The target, a PBP domain-containing protein from the Terrabacteria group: MKKLWSLVFIVALMMVACGGNPEEPPAEEAGSGDSQSLILATTTSTEDSGLLTFILPGFEEEVDATVEVVAVGTGQALQLGEDGNADVLLVHARAREDAFMDAGHGTRREDVMYNDFVIVGPAADPAGISGMADAAAAFAAIAGAEAPFVSRGDDSGTHTKEKTIWAEAGIEPAGDWYNSAGQGMGAVLTIADEEGAYTLSDRATYLARTLEGTELEILVEGDPILFNPYGVIAVNPEKGDHIKADLANQFIDWLISVPAQEMIGQFGIEEFGGPLFTPDSEPWRAAQE

The starting design, a 63-residue minibinder: MISEKNFTDEQFFEVIALVKEYLEIDYPGGDYDDNDVEDELDKFFEMTEEEQAEFIKFIKENR

Structure prediction before any mutation:
């Protein structure tokens, strides 16, 4: 159990010393008289990943600012931006981001990073999918071999992504080879490990399982259909004078910069043995050429 | 009951706790992750007021 001071901002809101003034309150109620406070609306999964705790100190130190993270659901993050109740958004719902931008609620969007799904399976690889670049072709090979496949089968985000890949392959999986488990990712990985089966997993859960030991290997990765891309959006300052537009653009410029992208690519390596996010900003991509 | 447009920080924290209780029922032993929490949270806010009330009732009856 982590007892580290992780900046879980929902918890931090509860831990801010407000109200009652015993004789020794902190002398500075930080943020009340300070002009450099940025409201970042993001999703609960982004906050709970620990990424922001890892990277945000770099920005806050460089710019002498405080980033106040508001972690909510996807719809609520976008609604906060629409209502002018955040300065900047960090979200991973590209179609809804497009609608947000098309409606004029944001003035700027940049690519940041992606996390991803991986197709894992036994080293024996009976369907011969290892190293394929096309996830749908890999699924087709699994189905064609009638090789054991375990699905979450629970209408989770992972199961939804899996169904998208089957649809791209033009396949409706059925038969004794296809196990629709109706269980969480950990249980599915256990079943796949025990049965020598394939499955679709988010990278983070797979990496966490490797710390405990598994015979499953990543066999297919890197197809854009497997990606979950993150965008950063500056909220339109026409929504109100309170919006910190200049600070929001400074935050975006920092986040997409090569130094910040290097930090993003380091996140997870120490704890999980591999990065949890892949840098994807345009400045980063340009620097890799 | 709770809408995307009219929520306080305290109300939102309460919804997160409800979502986690629901997931504990569906995924015994806590076999759910941060993505599952976010997915269920998003579903809750797309519910009608009646559906939210039914969701909360289900949780209370299975405590």
């Amino acid at each position: 159990m982590k007892k580290l001071w992780s900046l879980v901002f929902i918890v931090a809101l509860m831990m801010v010393a407000c109200g009652g003034n015993p004789e020794e309150p902190p002398a500075e109620e930080a943020g009340s008289g300070d002009s450099q406070s940025l409201i970042l609306a993001t999703t609960t999964s982004t906050e709970d990943s620990g990424l922001l705790t890892f990277i945000l100190p770099g920005f806050e130190e460089e710019v002498d600012a405080t980033v106040e993270v508001v972690a909510v659901g996807t719809g609520q993050a976008l609604q906060l931006g629409e209502d002018g109740n955040a300065d900047v958004l960090l979200v991973h719902a590209r179609a809804r981001e497009d609608a947000f931008m098309d409606a004029g609620h944001g003035t700027r969007r940049e690519d940041v990073m992606y996390n991803d799904f991986v197709i894992v399976g036994p080293a024996a690889d009976p369907a011969g999918i290892s190293g394929m670049a096309d996830a749908a072709a890999a699924f087709a090979a699994i189905a064609g071999a009638e090789a054991p496949f375990v699905s979450r089968g629970d209408d989770s985000g992972t199961h939804t992504k899996e169904k998208t890949i089957w649809a791209e392959a033009g396949i409706e999986p059925a038969g004794d080879w296809y196990n629709s488990a109706g269980q969480g990712m950990g249980a599915v990985l256990t079943i796949a490990d025990e049965e020598g089966a394939y499955t679709l997993s988010d990278r983070a859960t797979y990496l966490a399982r490797t710390l405990e030991g598994t015979e499953l290997e990543i066999l297919v990765e890197g197809d854009p259909i497997l990606f979950n891309p993150y965008g950063v959006i500056a909220v339109n300052p026409e929504k109100g004078d309170h919006i910190k537009a200049d600070l929001a653009n400074q935050f975006i410029d920092w986040l997409i910069s090569v130094p910040a992208q290097e930090m993003i690519g380091q996140f997870g390596i120490e704890e999980f043995g591999g990065p949890l996010f892949t840098p994807d900003s345009e400045p980063w991509r340009a620097a890799q050429e | 009951m709770i809408s995307e447009k009219n929520f306080t920080d305290e109300q939102f924290f309460e919804v997160i706790a409800l979502v986690k209780e629901y997931l504990e029922i569906d995924y015994p032993g806590g076999d759910y992750d941060d993505n599952d929490v976010e997915d269920e949270l998003d579903k809750f806010f797309e519910m009608t007021e009646e559906e939210q009330a039914e969701f909360i009732k289900f949780i209370k009856e299975n405590r």

The site includes the target's polar stretch from Thr43 to Ser49, a strand and helix running from Val70 to Glu82, and loops around Asp154 and Gly184. Every structure and every change in binding described here comes from computation, and none from measurement. Each variant is compared with the template, the best design so far, and all mutations are in the binder.

Q: Leu41, in the binder's second helix, rests against target Gly73. What happens with phenylalanine in place of Leu41?

A: This is predicted to impair binding severely, and no reliable pose emerges. The ring may be too bulky for a spot so near the target's backbone.

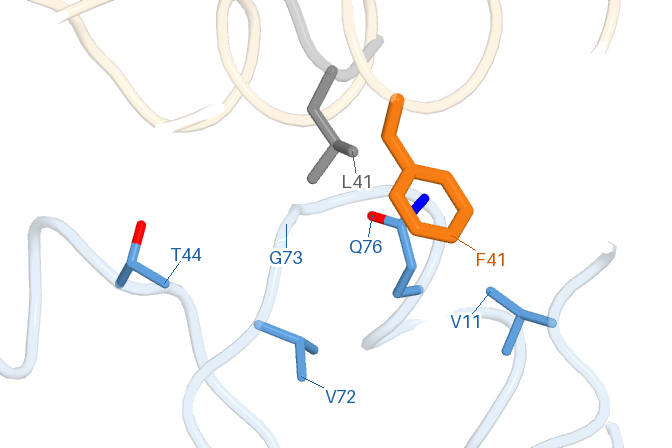
Phenylalanine (orange) in place of Leu41 (gray), with target Thr44, Val72, Gly73 and Gln76 (blue). In every panel, a dashed line is a polar contact in that particular model; the discussion ignores those that don't recur across predictions.

Q: Ile16, in the first helix, just grazes target Thr44. How does lysine in place of Ile16 fare?

A: Predicted binding is greatly impaired. The variant has no dependable pose, so there are no contacts to explain why.

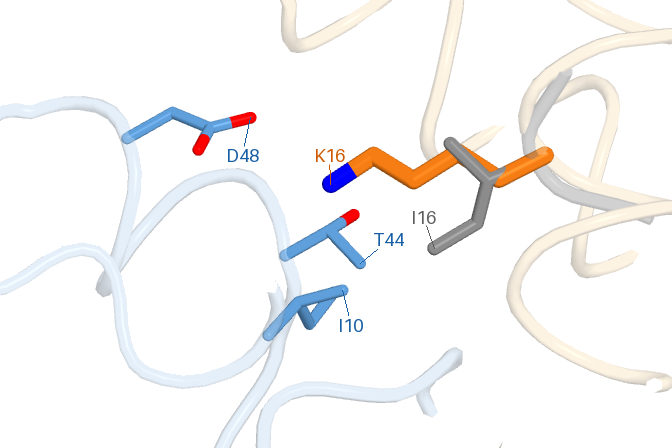
Lysine in place of Ile16, laid onto the earlier pose, with target Thr44 and Asp48.

Q: What about isoleucine in place of Leu41, the residue against target Gly73?

A: It is predicted to improve binding, and Ile41 enters the template. The new side chain lightly brushes target Thr44, Gly73 and Gln76. Since isoleucine matches leucine in size, its different branching probably fits this space better.

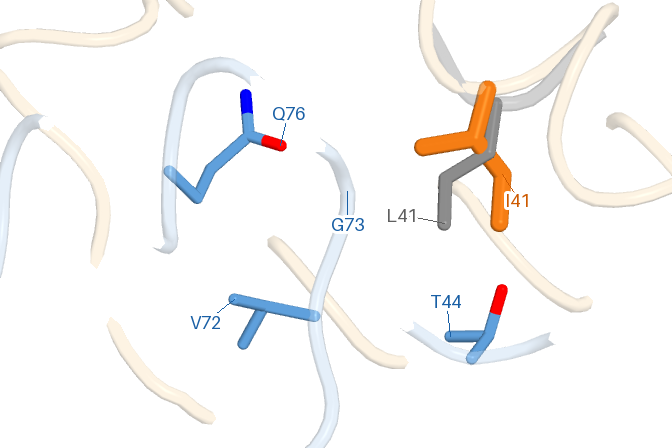
Isoleucine in place of Leu41, with target Thr44, Val72, Gly73 and Gln76.

Q: Asp34, in the second helix, lies against target Ser45 and the similarly charged Asp48. What follows from isoleucine in place of Asp34?

A: The mutation is predicted to impair binding and is set aside. Ile34 meets target Ser45, Asp48 and Ser49, but the pose shifts. Although new contacts form elsewhere, binder Glu38 loses its hydrogen bonds to the backbone of target Thr44 and Ser45, which may outweigh the relief of repulsion.

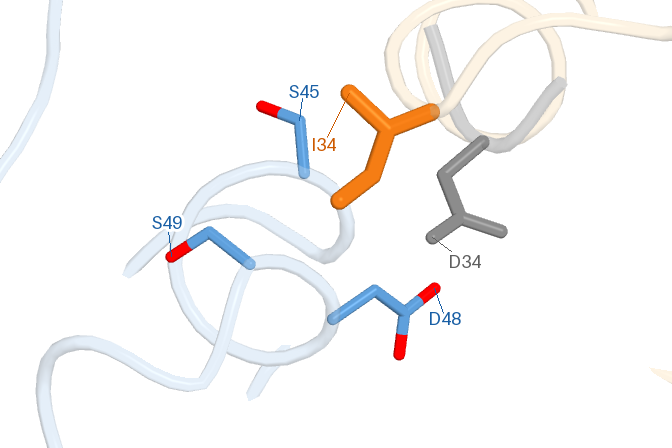
Isoleucine in place of Asp34, with target Ser45, Asp48 and Ser49.

Q: Asp26, in the first helix, has no lasting contact with the target. What does lysine in place of Asp26 do?

A: Binding is predicted to improve, so Lys26 is kept. It hydrogen-bonds to the backbone of target Asp154, and in a shifted pose binder Tyr27 gains contacts with target Arg152 and Asp154. A positive charge plausibly suits this acidic loop.

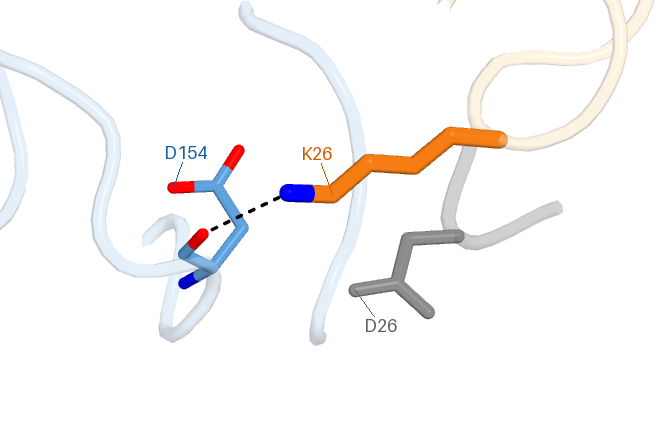
Lysine in place of Asp26, with target Asp154.

Q: Loop residue Thr8 makes no consistent contact, while Phe45 in the second helix leans on target Gln76. What comes of arginine in place of Thr8 together with tyrosine in place of Phe45?

A: The pair is predicted to impair binding greatly, and neither is kept. The binder sits differently, with Arg8 skimming target Ile39, Asn85 and His242, and Tyr45 lacking a steady partner. The effects of the two mutations cannot be separated.

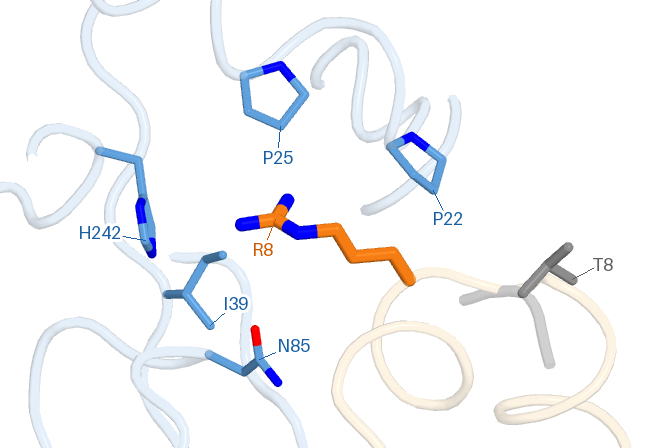
Arginine in place of Thr8, with the old binder laid onto the variant's pose near target Ile39, Asn85 and His242.

Q: Ile16 now has no stable contact, and Asp34 still lies against target Ser45 and Asp48. What happens with lysine in place of Ile16 plus isoleucine in place of Asp34?

A: Together they are predicted to improve binding, and both join the template. The pose shifts, Lys16 touches target Thr44 and forms a salt bridge with Asp48, and Ile34 covers target Ser45, Asp48 and Ser49.

Each mutation alone impaired predicted binding on an earlier template. They may cooperate, one removing a negative charge beside Asp48 as the other supplies a positive one, but the intervening changes to the template could also matter.

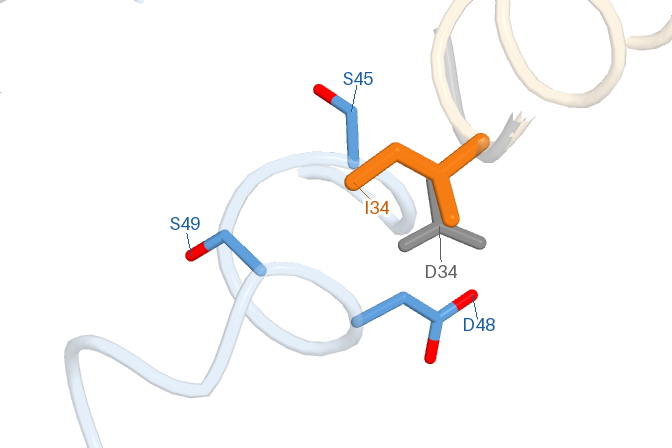
Isoleucine in place of Asp34 in the paired variant, with target Ser45, Asp48 and Ser49.

Q: Loop residue Glu4 touches target Gly75 and forms a salt bridge with Arg96. How does histidine in place of Glu4 compare?

A: Predicted binding is essentially unchanged, and Glu4 stays. His4 lies against target Gly75 and Gln76, perhaps making up for the lost salt bridge.

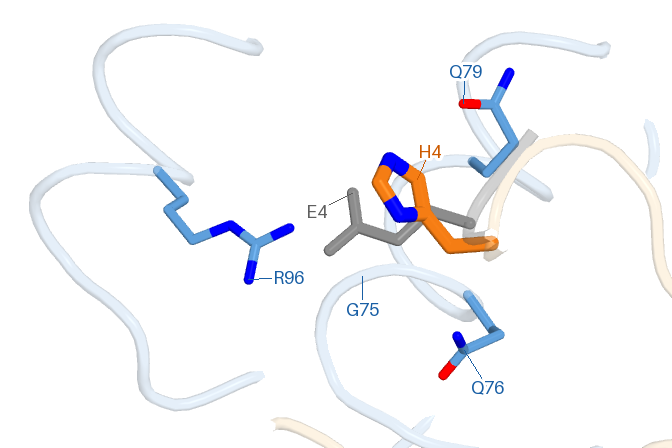
Histidine in place of Glu4, with target Gly75, Gln76, Gln79 and Arg96.

Q: And tyrosine in place of Glu4, that same partner of target Gly75 and Arg96?

A: Little change is predicted, and the template stands. Tyr4 spreads over target Gly75, Gln76 and Gln79, while binder Glu46 takes over the bridge to Arg96. The position appears tolerant.

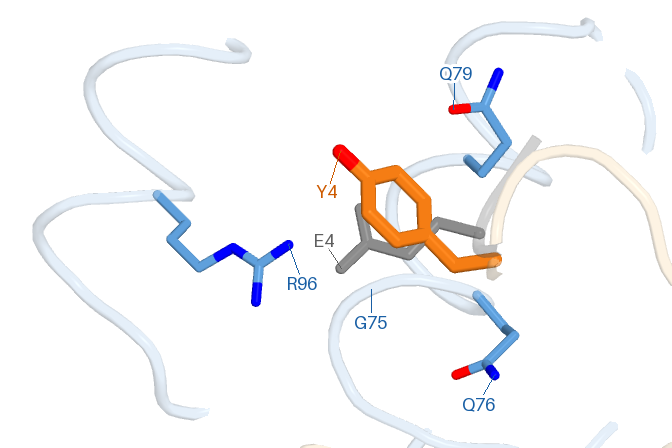
Tyrosine in place of Glu4, with target Gly75, Gln76, Gln79 and Arg96.

Q: Glu38, in the second helix, hydrogen-bonds to target Thr43, Thr44, Ser45 and His92. What is the effect of aspartate in place of Glu38?

A: It is predicted to impair binding, so Glu38 remains. Asp38 keeps several bonds but loses target Thr43 and the backbone of Thr44. The charge is the same, but a side chain one carbon shorter probably cannot reach the whole polar pocket.

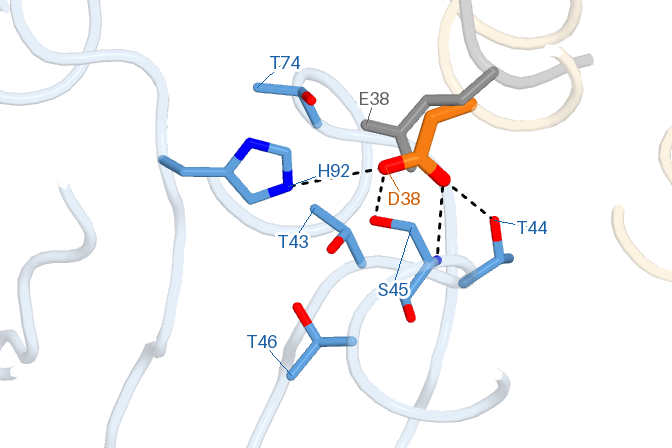
Aspartate in place of Glu38, with target Thr43, Thr44, Ser45 and His92.

Q: Loop residue Asp31 touches target Gly184 and hydrogen-bonds to the backbone of Gly186 and Ala187. What about tyrosine in place of Asp31?

A: The prediction is impaired binding, and the mutation is dropped. Tyr31 rests on target Gly186 and Ala187 without those bonds. Backbone NH groups at the start of a helix welcome a small carboxylate, a role the ring is unlikely to fill.

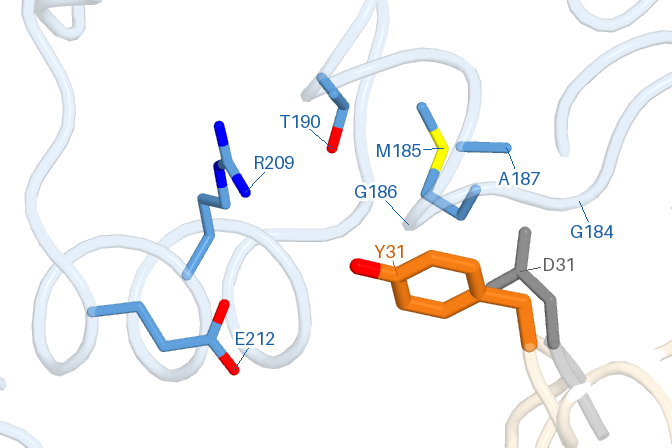
Tyrosine in place of Asp31, with target Gly184, Met185, Gly186 and Ala187.

Q: Phe12, in the first helix, sits against target Thr44 and Val72. What does tyrosine in place of Phe12 bring?

A: The added hydroxyl is predicted to impair binding, and Phe12 stays. Tyr12 keeps target Val72 and hydrogen-bonds to the backbone of Gly73, but both it and binder Lys16 lose touch with target Thr44. The new bond may not repay the lost packing.

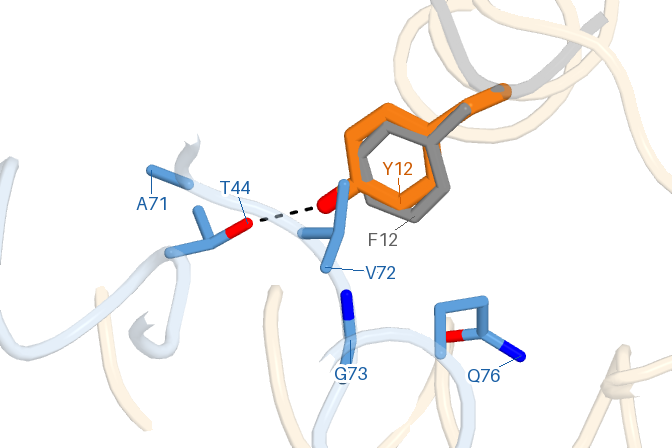
Tyrosine in place of Phe12, with target Thr44, Val72 and Gly73.

Q: Asp9, in the first helix, has no regular partner on the target. How does leucine in place of Asp9 fare?

A: This variant is predicted to improve binding and becomes the template. Leu9 settles on target Val70, binder Phe12 gains target Gly73 and Gln76, and binder Lys5 forms a salt bridge with target Glu82. Leucine likely extends the nonpolar patch along the target's strand.

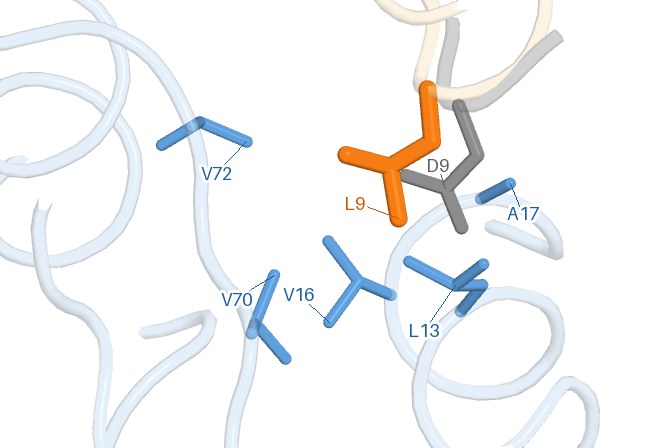
Leucine in place of Asp9, with target Val70 and Val72.

Q: Ile34 covers target Ser45, Asp48 and Ser49. What happens with lysine in place of Ile34?

A: Predicted binding stays about level, and Ile34 is retained. Lys34 touches the same residues without forming a salt bridge to Asp48, which suggests that either side chain can supply the packing.

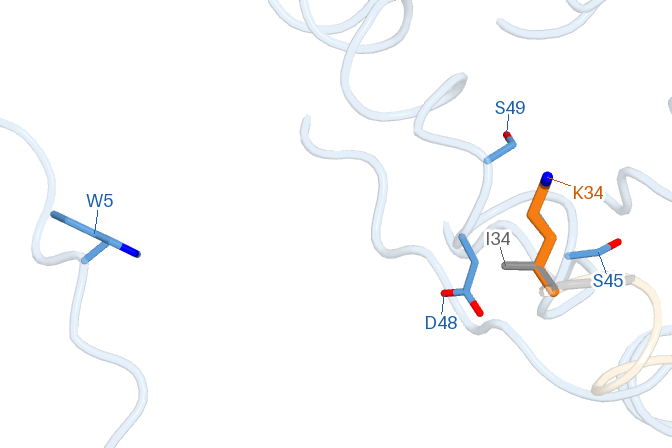
Lysine in place of Ile34, with target Ser45, Asp48 and Ser49.

The best design overall carries Leu9, Lys16, Lys26, Ile34 and Ile41, and is predicted to bind far better than the start, in a confidently modelled pose: MISEKNFTLEQFFEVKALVKEYLEIKYPGGDYDINDVEDEIDKFFEMTEEEQAEFIKFIKENR

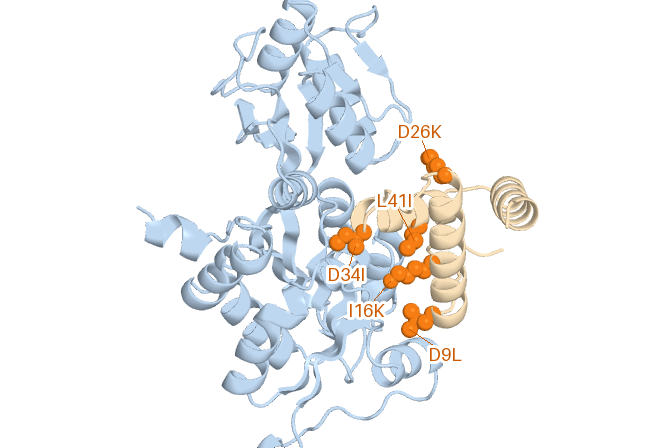
The final complex, with the target pale blue, the binder pale orange and side chains that differ from the start as orange spheres.

The predictions favor a binder with well-placed acidic anchors: glutamate at 38, long enough to reach target Thr43 through Ser45 and His92, and aspartate at 31 against the backbone of target Gly186 and Ala187. They also favor nonpolar side chains along target Val70 to Gly73, with leucine at 9, phenylalanine at 12 and isoleucine at 41.

Near target Asp48, they prefer lysine at 16 combined with isoleucine or lysine at 34. Lysine is also preferred at 26, although its bond to target Asp154 does not persist in the final model. Position 4 accepts glutamate, histidine or tyrosine.

They argue against phenylalanine at 41, tyrosine at 12 or 31, a shorter acid at 38, and arginine at 8 paired with tyrosine at 45. Nor do they support introducing Lys16 or Ile34 alone.